Editing a minibinder against a Heyndrickxia ankyrin repeat protein

The surface this binder covers belongs to an ankyrin repeat domain-containing protein from Heyndrickxia. It is a patchwork of helices, short strands and loops, where histidines, a tryptophan and a few aliphatic side chains lie among glycines, arginines and aspartates.

The target sequence, possibly one domain of the full protein: MKKEPLNIEIIREFIVAAHGNFEEVKRLVSKEPDLIHSVINWGGDDWESGLGAAAHTGNKEIAVWLLENGARMDIFAAAMLGHLNIVKEILNVYPDVIHSKGPHGIPLIRHAQIGGECALPVYEYLKSIVPEVSNK

The starting minibinder, 76 residues long: MLTYKEMLKLVEENMEFDYDYDVDPDREYVAQSQEEIMTDENGTKYRAFVAYLYKKDSDEPPEVLGVNYREIKENQ

Co-folded model of the target and the binder:
């Protein structure tokens, strides 16, 4: 059976819900599982996935749920969730990624800050390799 | 502890949103985030990280995309 492309309105509803409305995230995905992979452009270079929305708002339960349901891991979610080994390995291969910005221009290190205590090892690691803060 | 829906209403009705209209002059809409201390009708305080969308050069209020919030306890 051929599926039509998802319309932008349901994608927008899902991405908005991923900023904190876990019940709505679960409801929308139960109706349309393919939303897991959806991405919206807010304008210019501001692209956001559901996982991205959960990550920059510190919504750990939503982020983990999306990953368990097949969302594609990225360095911003890894930073918020405290996955130090993932962050280190990506930066080992592509060190300039430390300057990358996630949705809404939110920097990588802010994702670690928003992650709180569980992400503290990531935050301290990122701080240690940024030249203007390390100065030693 | 306010429910998610109750917190959204509190933010939509009470928050003063910052605007950075210099982000990209070609954009009609800007998505942005802001940290705010919110107080409910019982005096309970919350630290709220709010994501919102606004149309540049418009009188329309911003659309709140979502919020992550935690109750602030005394001695924190």
């Amino acid at each position: 059976m051929k599926k039509e492309p998802l319309n932008i309105e349901i994608i927008r509803e899902f991405i908005v819900a991923a900023h904190g409305n876990f019940e709505e995230v679960k409801r929308l995905v139960s109706k349309e599982p393919d939303l897991i992979h959806s991405v919206i452009n807010w304008g210019g270079d501001d692209w956001e996935s559901g996982l991205g929305a959960a990550a920059h708002t510190g919504n750990k339960e939503i982020a983990v749920w999306l990953l368990e349901n097949g969302a594609r891991m990225d360095i911003f979610a890894a930073a918020m969730l405290g996955h130090l080994n993932i962050v280190k390995e990506i930066l080992n291969v592509y060190p300039d990624v430390i300057h990358s910005k996630g949705p809404h221009g939110i920097p990588l290190i802010r994702h670690a800050q928003i992650g709180g205590e569980c992400a503290l090892p990531v935050y301290e690691y990122l701080k240690s390799i940024v030249p203007e803060v390390s100065n030693k | 502890m306010l429910t998610y829906k109750e917190m959204l209403k509190l933010v939509e009705e009470n928050m003063e949103f910052d605007y950075d209209y210099d982000v990209d002059p070609d954009r009609e809409y800007v998505a942005q985030s802001q940290e705010e201390i919110m107080t409910d009708e019982n005096g309970t305080k919350y630290r709220a990280f709010v994501a919102y969308l606004y149309k540049k050069d418009s009188d329309e209020p911003p659309e709140v995309l979502g919020v992550n919030y935690r109750e602030i306890k005394e001695n924190q």

Every structure and outcome here is computed, and none has been confirmed by experiment. Each round edits the reference, meaning the best design so far. At first that is the starting binder, which has no reliable predicted position on the target.

Round 1. Should N68F go into affinity maturation? Prediction: no, it seems to undermine binding. An aromatic ring replaces a polar amide on the binder's third strand. Neither version docks convincingly, so contacts cannot explain the loss.

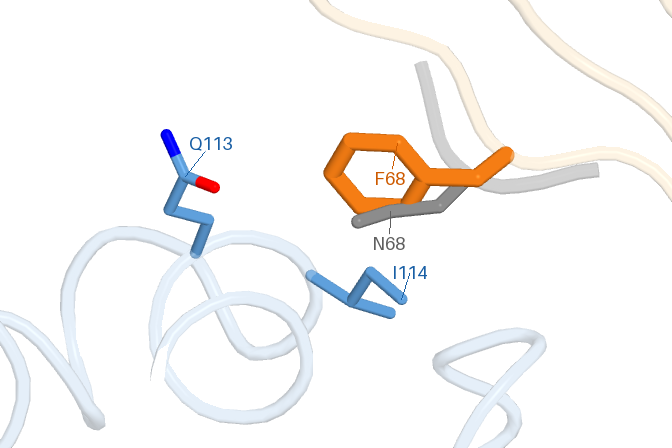
N68F near target Gln113 and Ile114, with the old binder laid onto the new pose; close-ups show old side chains in gray, new ones in orange and target residues in blue. Throughout, dashed lines are the polar contacts of just the one model drawn; some don't hold up in repeat predictions, and the text doesn't count them.

Round 2. Would I regret ordering A31E with F49M? Prediction: probably, as binding gets worse. The binder's first strand gains an acid, and its second trades a ring for a flexible chain. Placement stays uncertain, and neither edit can be blamed alone.

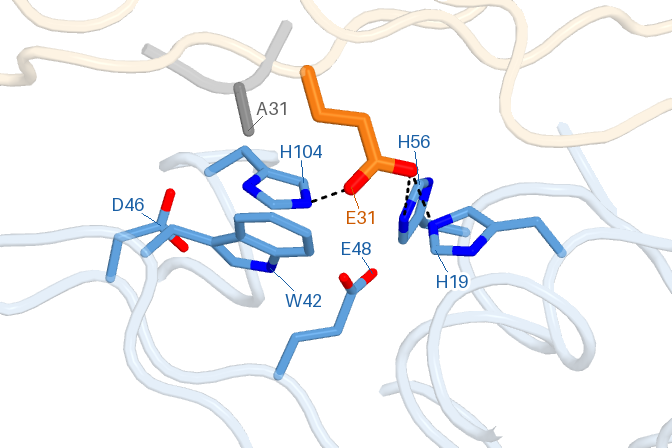
A31E among target His19, Trp42, Asp46, Glu48, His56 and His104.

Round 3. Tighter or looser binding after R27K and A31R? Prediction: looser. Binder loop position 27 keeps its positive charge, while position 31 gains a long, basic side chain. There is still no dependable interface to interpret.

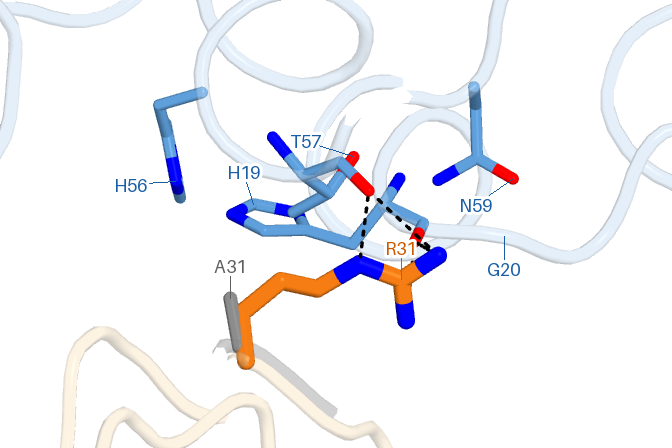
A31R near target His19, His56 and Thr57, with the old binder laid onto the new pose.

Round 4. What is the expected effect of N68Y? Prediction: diminished binding. Tyrosine, like phenylalanine, fares worse than the binder's Asn68. This suggests that a large ring suits the position poorly, though the docking is too uncertain to show why.

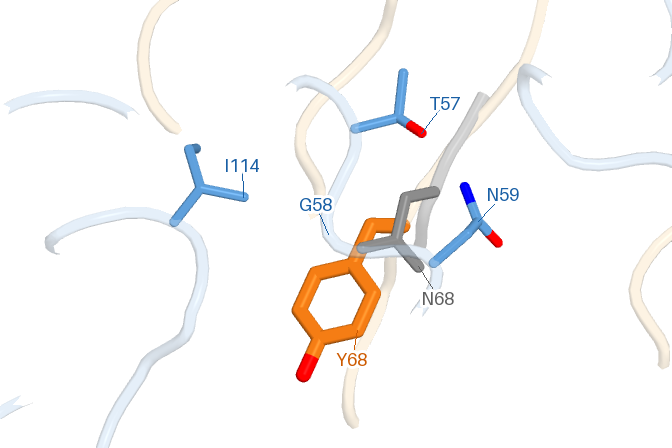
N68Y beside target Thr57, Gly58, Asn59 and Ile114.

Round 5. If the binder carried L53Q and V67L, would binding get stronger? Prediction: no, it would weaken. The second strand loses a hydrophobic side chain and the third gains a slightly larger one, with no settled pose to separate their effects.

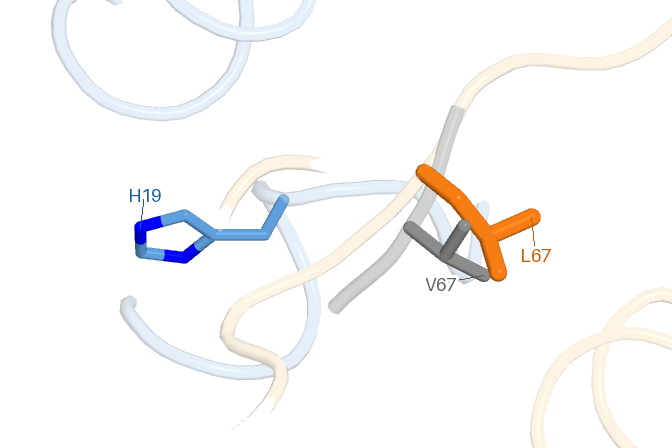
V67L beside target His19.

Round 6. How does R70K affect affinity? Prediction: no discernible effect. This third-strand swap preserves the positive charge and leaves the binder's placement unresolved. The edit is not kept.

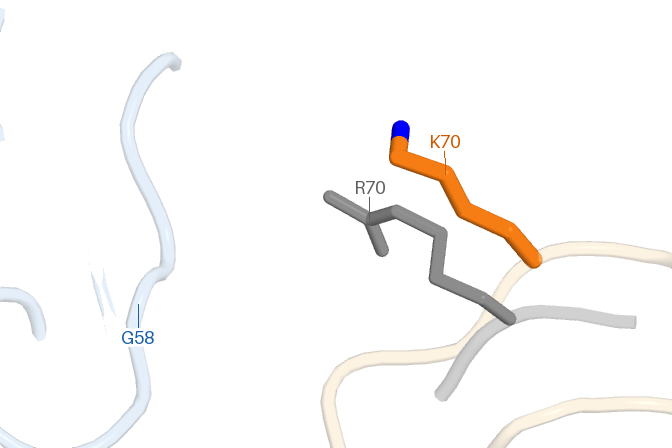
R70K beside target Gly58.

Round 7. Should L65E, G66A and V67L be taken forward? Prediction: no, they seem to hurt binding. Three consecutive positions on the binder's third strand gain an acid, a methyl group and extra bulk. No trustworthy contacts account for the result.

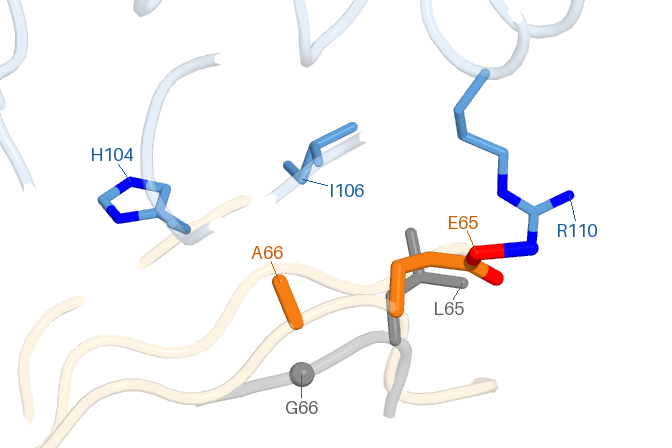
L65E and G66A near target His104, Ile106 and Arg110, with the old binder laid onto the new pose.

Round 8. Is Y4R with L53F an order I'd regret? Prediction: probably, since binding worsens. The binder's first helix exchanges a ring for a positive charge, and its second strand gains a ring. Docking remains doubtful, and the starting design is still the reference.

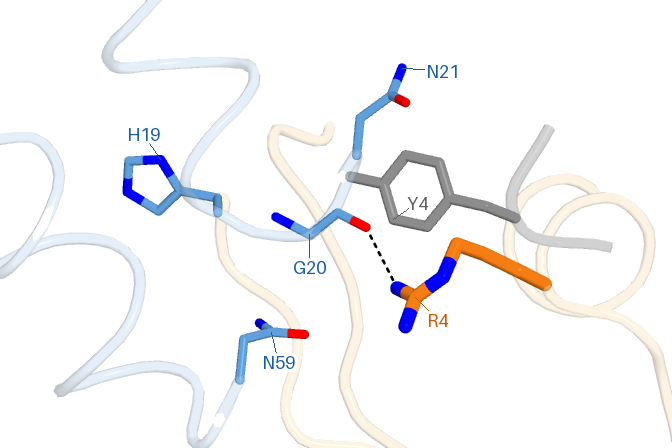
Y4R near target His19, Gly20, Asn21 and Asn59.

Round 9. Tighter or looser after D26E, A31G and L53W? Prediction: tighter, and this design becomes the reference. The previously unplaced binder now adopts a credible pose. Its Gly31 makes a backbone-to-backbone hydrogen bond with target His104, and its Trp53 rests against target Trp42 and His104. Glu26, in a binder loop, makes no consistent contact.

Removing a side chain may let the first strand approach the target's loop, while tryptophan offers a broad face to neighbouring rings. Because the edits arrive together, this round cannot credit any one of them.

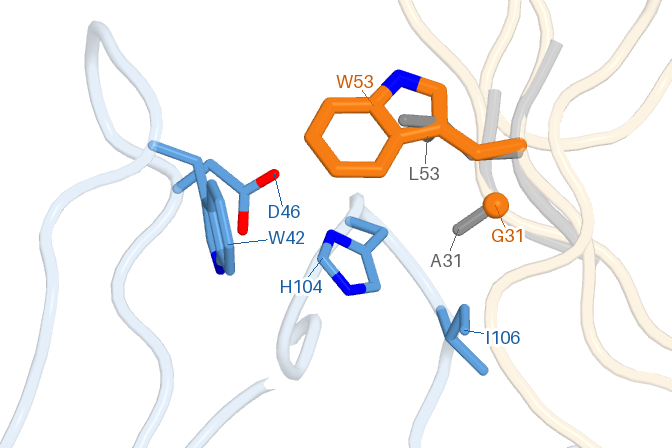
L53W and A31G near target Trp42, Asp46, His104 and Ile106, with the old binder laid onto the new pose.

Round 10. In short, what should R27N do to binding? Prediction: diminish it. In the reference, binder Arg27 forms salt bridges with target Asp45 and Asp46 and leans on target His104 and Gly105. With asparagine, the pose becomes unreliable. A short, neutral amide presumably cannot replace a long, positive side chain beside this acidic patch.

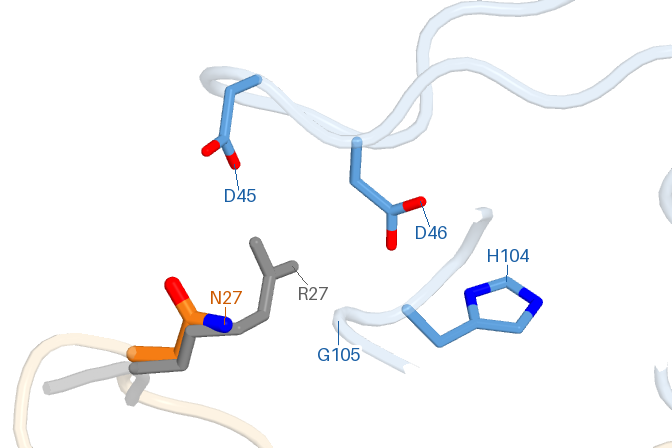
R27N near target Asp45, Asp46, His104 and Gly105, with the variant laid onto the earlier design's pose.

Round 11. Would carrying S33D and E36A strengthen binding? Prediction: yes, greatly, and both edits join the reference. On the binder's first strand, Ser33 only grazes target Arg110 and Ile114, whereas Asp33 hydrogen-bonds to target His56. Position 36, on the same strand, has no steady contact before or after.

The interface also shifts elsewhere. Binder Ala51 settles against target His19, binder Glu63 forms a salt bridge with target Arg12, and binder Asn68 hydrogen-bonds to the backbone of target Thr57. Meanwhile, binder Asp24 loses its salt bridge to target Lys101, and Arg27 leaves target His104 and Gly105. A carboxylate is a good acceptor for histidine and may anchor this arrangement, although E36A could contribute too.

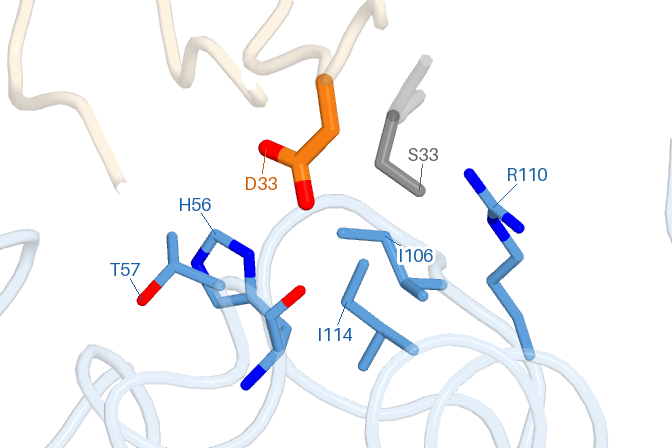
S33D among target His56, Thr57, Ile106, Arg110 and Ile114.

Round 12. What happens to affinity with D33N, W53L and N68S? Prediction: it falls sharply. In the reference, binder Asp33 bonds to target His56, and binder Trp53 lies against target Trp42. Binder Asn68 bonds to the target backbone at Thr57 and Gly58 while touching Asn59. Changing all three leaves no dependable pose, and the loss cannot be divided among them from this result.

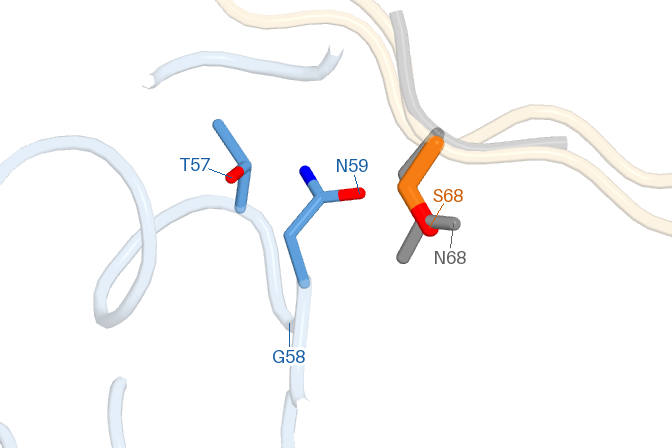
N68S beside target Thr57, Gly58 and Asn59.

Round 13. Does G31A belong in affinity maturation? Prediction: no, it seems to undermine binding severely. Binder Gly31 now only brushes target His104, and alanine packs against that residue. Added contact need not help: the methyl group may hold the strand away from its preferred position. That would fit the earlier losses with glutamate and arginine here, though both came with other edits.

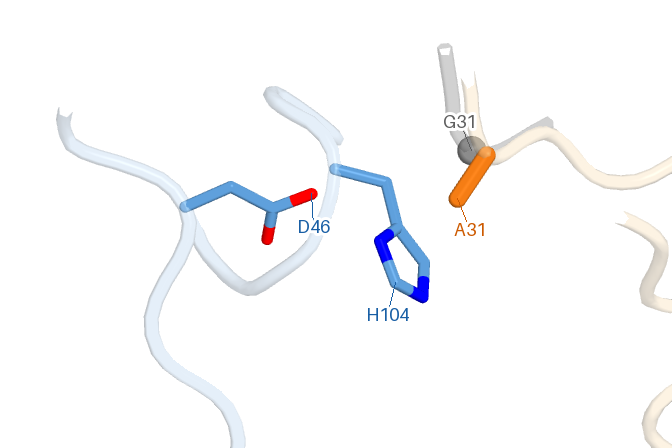
G31A beside target Asp46 and His104.

Round 14. Would I regret ordering V67N with N68D? Prediction: probably, as binding gets much worse. Binder Val67 lightly touches target His19, Gly20 and Asn59, while Asn68 bonds to the target backbone at Thr57 and Gly58. The variant no longer docks convincingly. Aspartate lacks the amide's hydrogen-bond donor, which may matter beside backbone carbonyls, but replacing a strand-friendly valine could also be costly.

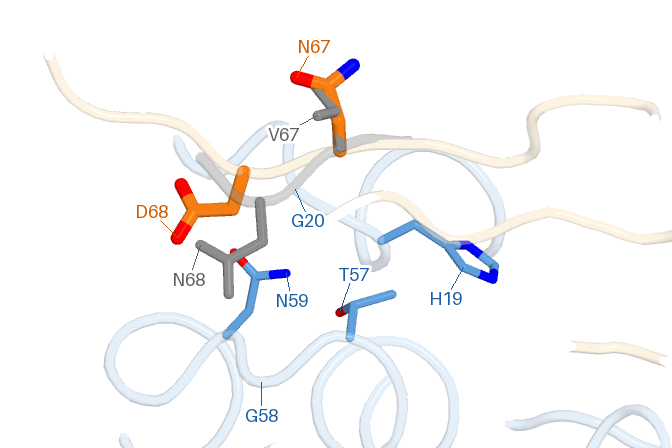
N68D and V67N near target His19, Gly20, Thr57, Gly58 and Asn59.

Round 15. Tighter or looser after D33N alone? Prediction: much looser. Where binder Asp33 hydrogen-bonds to target His56, Asn33 bonds to that residue's backbone and touches target Ile114. Binder Arg27, Trp53 and Leu65 gain contact with target His104, but binder Ala51 and Glu63 lose their respective partners, His19 and Arg12. Since the two side chains are nearly the same size, the carboxylate itself appears to support the better arrangement.

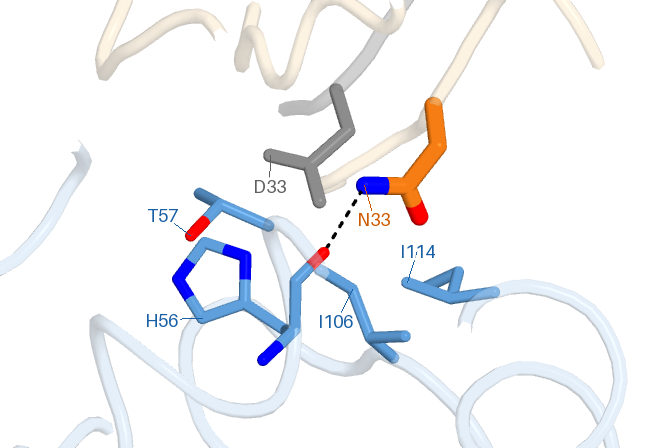
D33N among target His56, Thr57, Ile106 and Ile114.

Round 16. What effect should we expect from Y4L? Prediction: greatly diminished binding. Tyr4, on the binder's first helix, lies against target loop residues Gly20 and Asn21, and with leucine the placement becomes uncertain. A flat ring probably covers the exposed backbone around glycine better than a shorter, branched chain does.

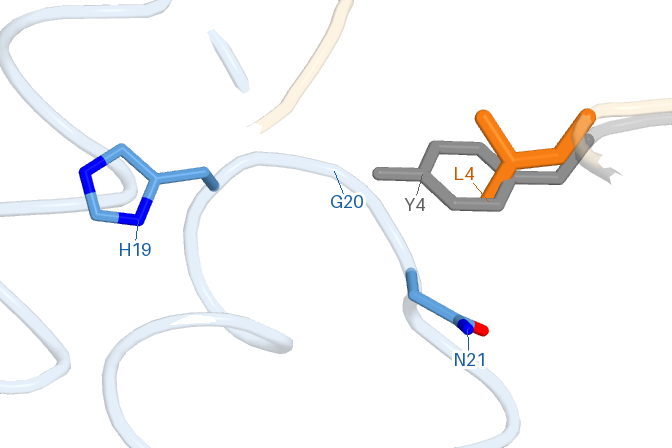
Y4L beside target His19, Gly20 and Asn21.

Round 17. If the binder carried W53L alone, would binding get stronger? Prediction: yes, much stronger, and the edit is kept. Leucine on the binder's second strand packs against target Trp42, as tryptophan does, while binder Arg27 loses its salt bridge to target Asp46. These contacts do not explain the gain, though the smaller side chain may fit more easily.

This restores the starting residue, so tryptophan is unnecessary here despite arriving in a favorable group of edits. It also suggests that the loss in round 12 comes from the accompanying edits, of which D33N is harmful by itself.

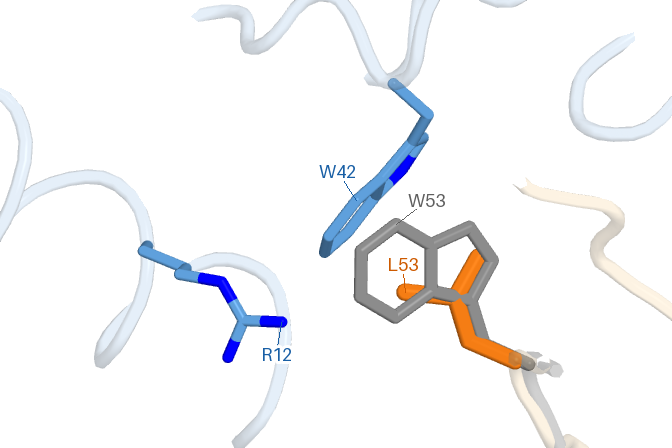
W53L near target Arg12 and Trp42.

The best design overall is the one from round 17, which differs from the start by D26E, A31G, S33D and E36A. It is predicted to bind far better than the starting design, with a confidently modelled interface.

Its sequence: MLTYKEMLKLVEENMEFDYDYDVDPEREYVGQDQEAIMTDENGTKYRAFVAYLYKKDSDEPPEVLGVNYREIKENQ

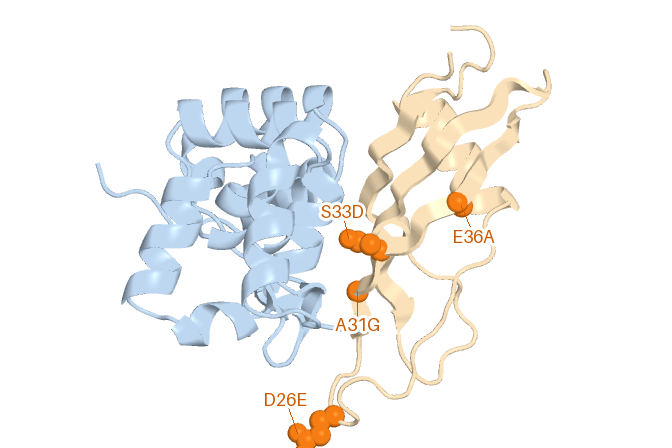
The whole final complex, with the target in pale blue, the binder in pale orange and side chains that differ from the start as orange spheres.

So what does this target want from a binder? The predictions favor specific polar partners: aspartate at binder position 33 for target His56, arginine at 27 for target Asp45, and asparagine at 68 for the target backbone at Thr57 and Gly58. Support for Asn68 is less direct, since its replacements come either in uncertain poses or alongside other edits.

For shape, they favor tyrosine at binder position 4 over target Gly20 and Asn21, glycine at 31 near target His104, and leucine at 53 against target Trp42. The modelled interface also places binder Phe49 on target Thr57 and Ile114, binder Ala51 and Leu65 on target His19, and binder Glu63 opposite target Arg12, though none of these is tested alone.

The predictions argue against neutralizing binder position 27 or 33, trading the ring at 4 for leucine, putting a ring at 68, or adding even a methyl group at 31. At 53, they prefer a medium-sized hydrophobic side chain to the bulk of tryptophan.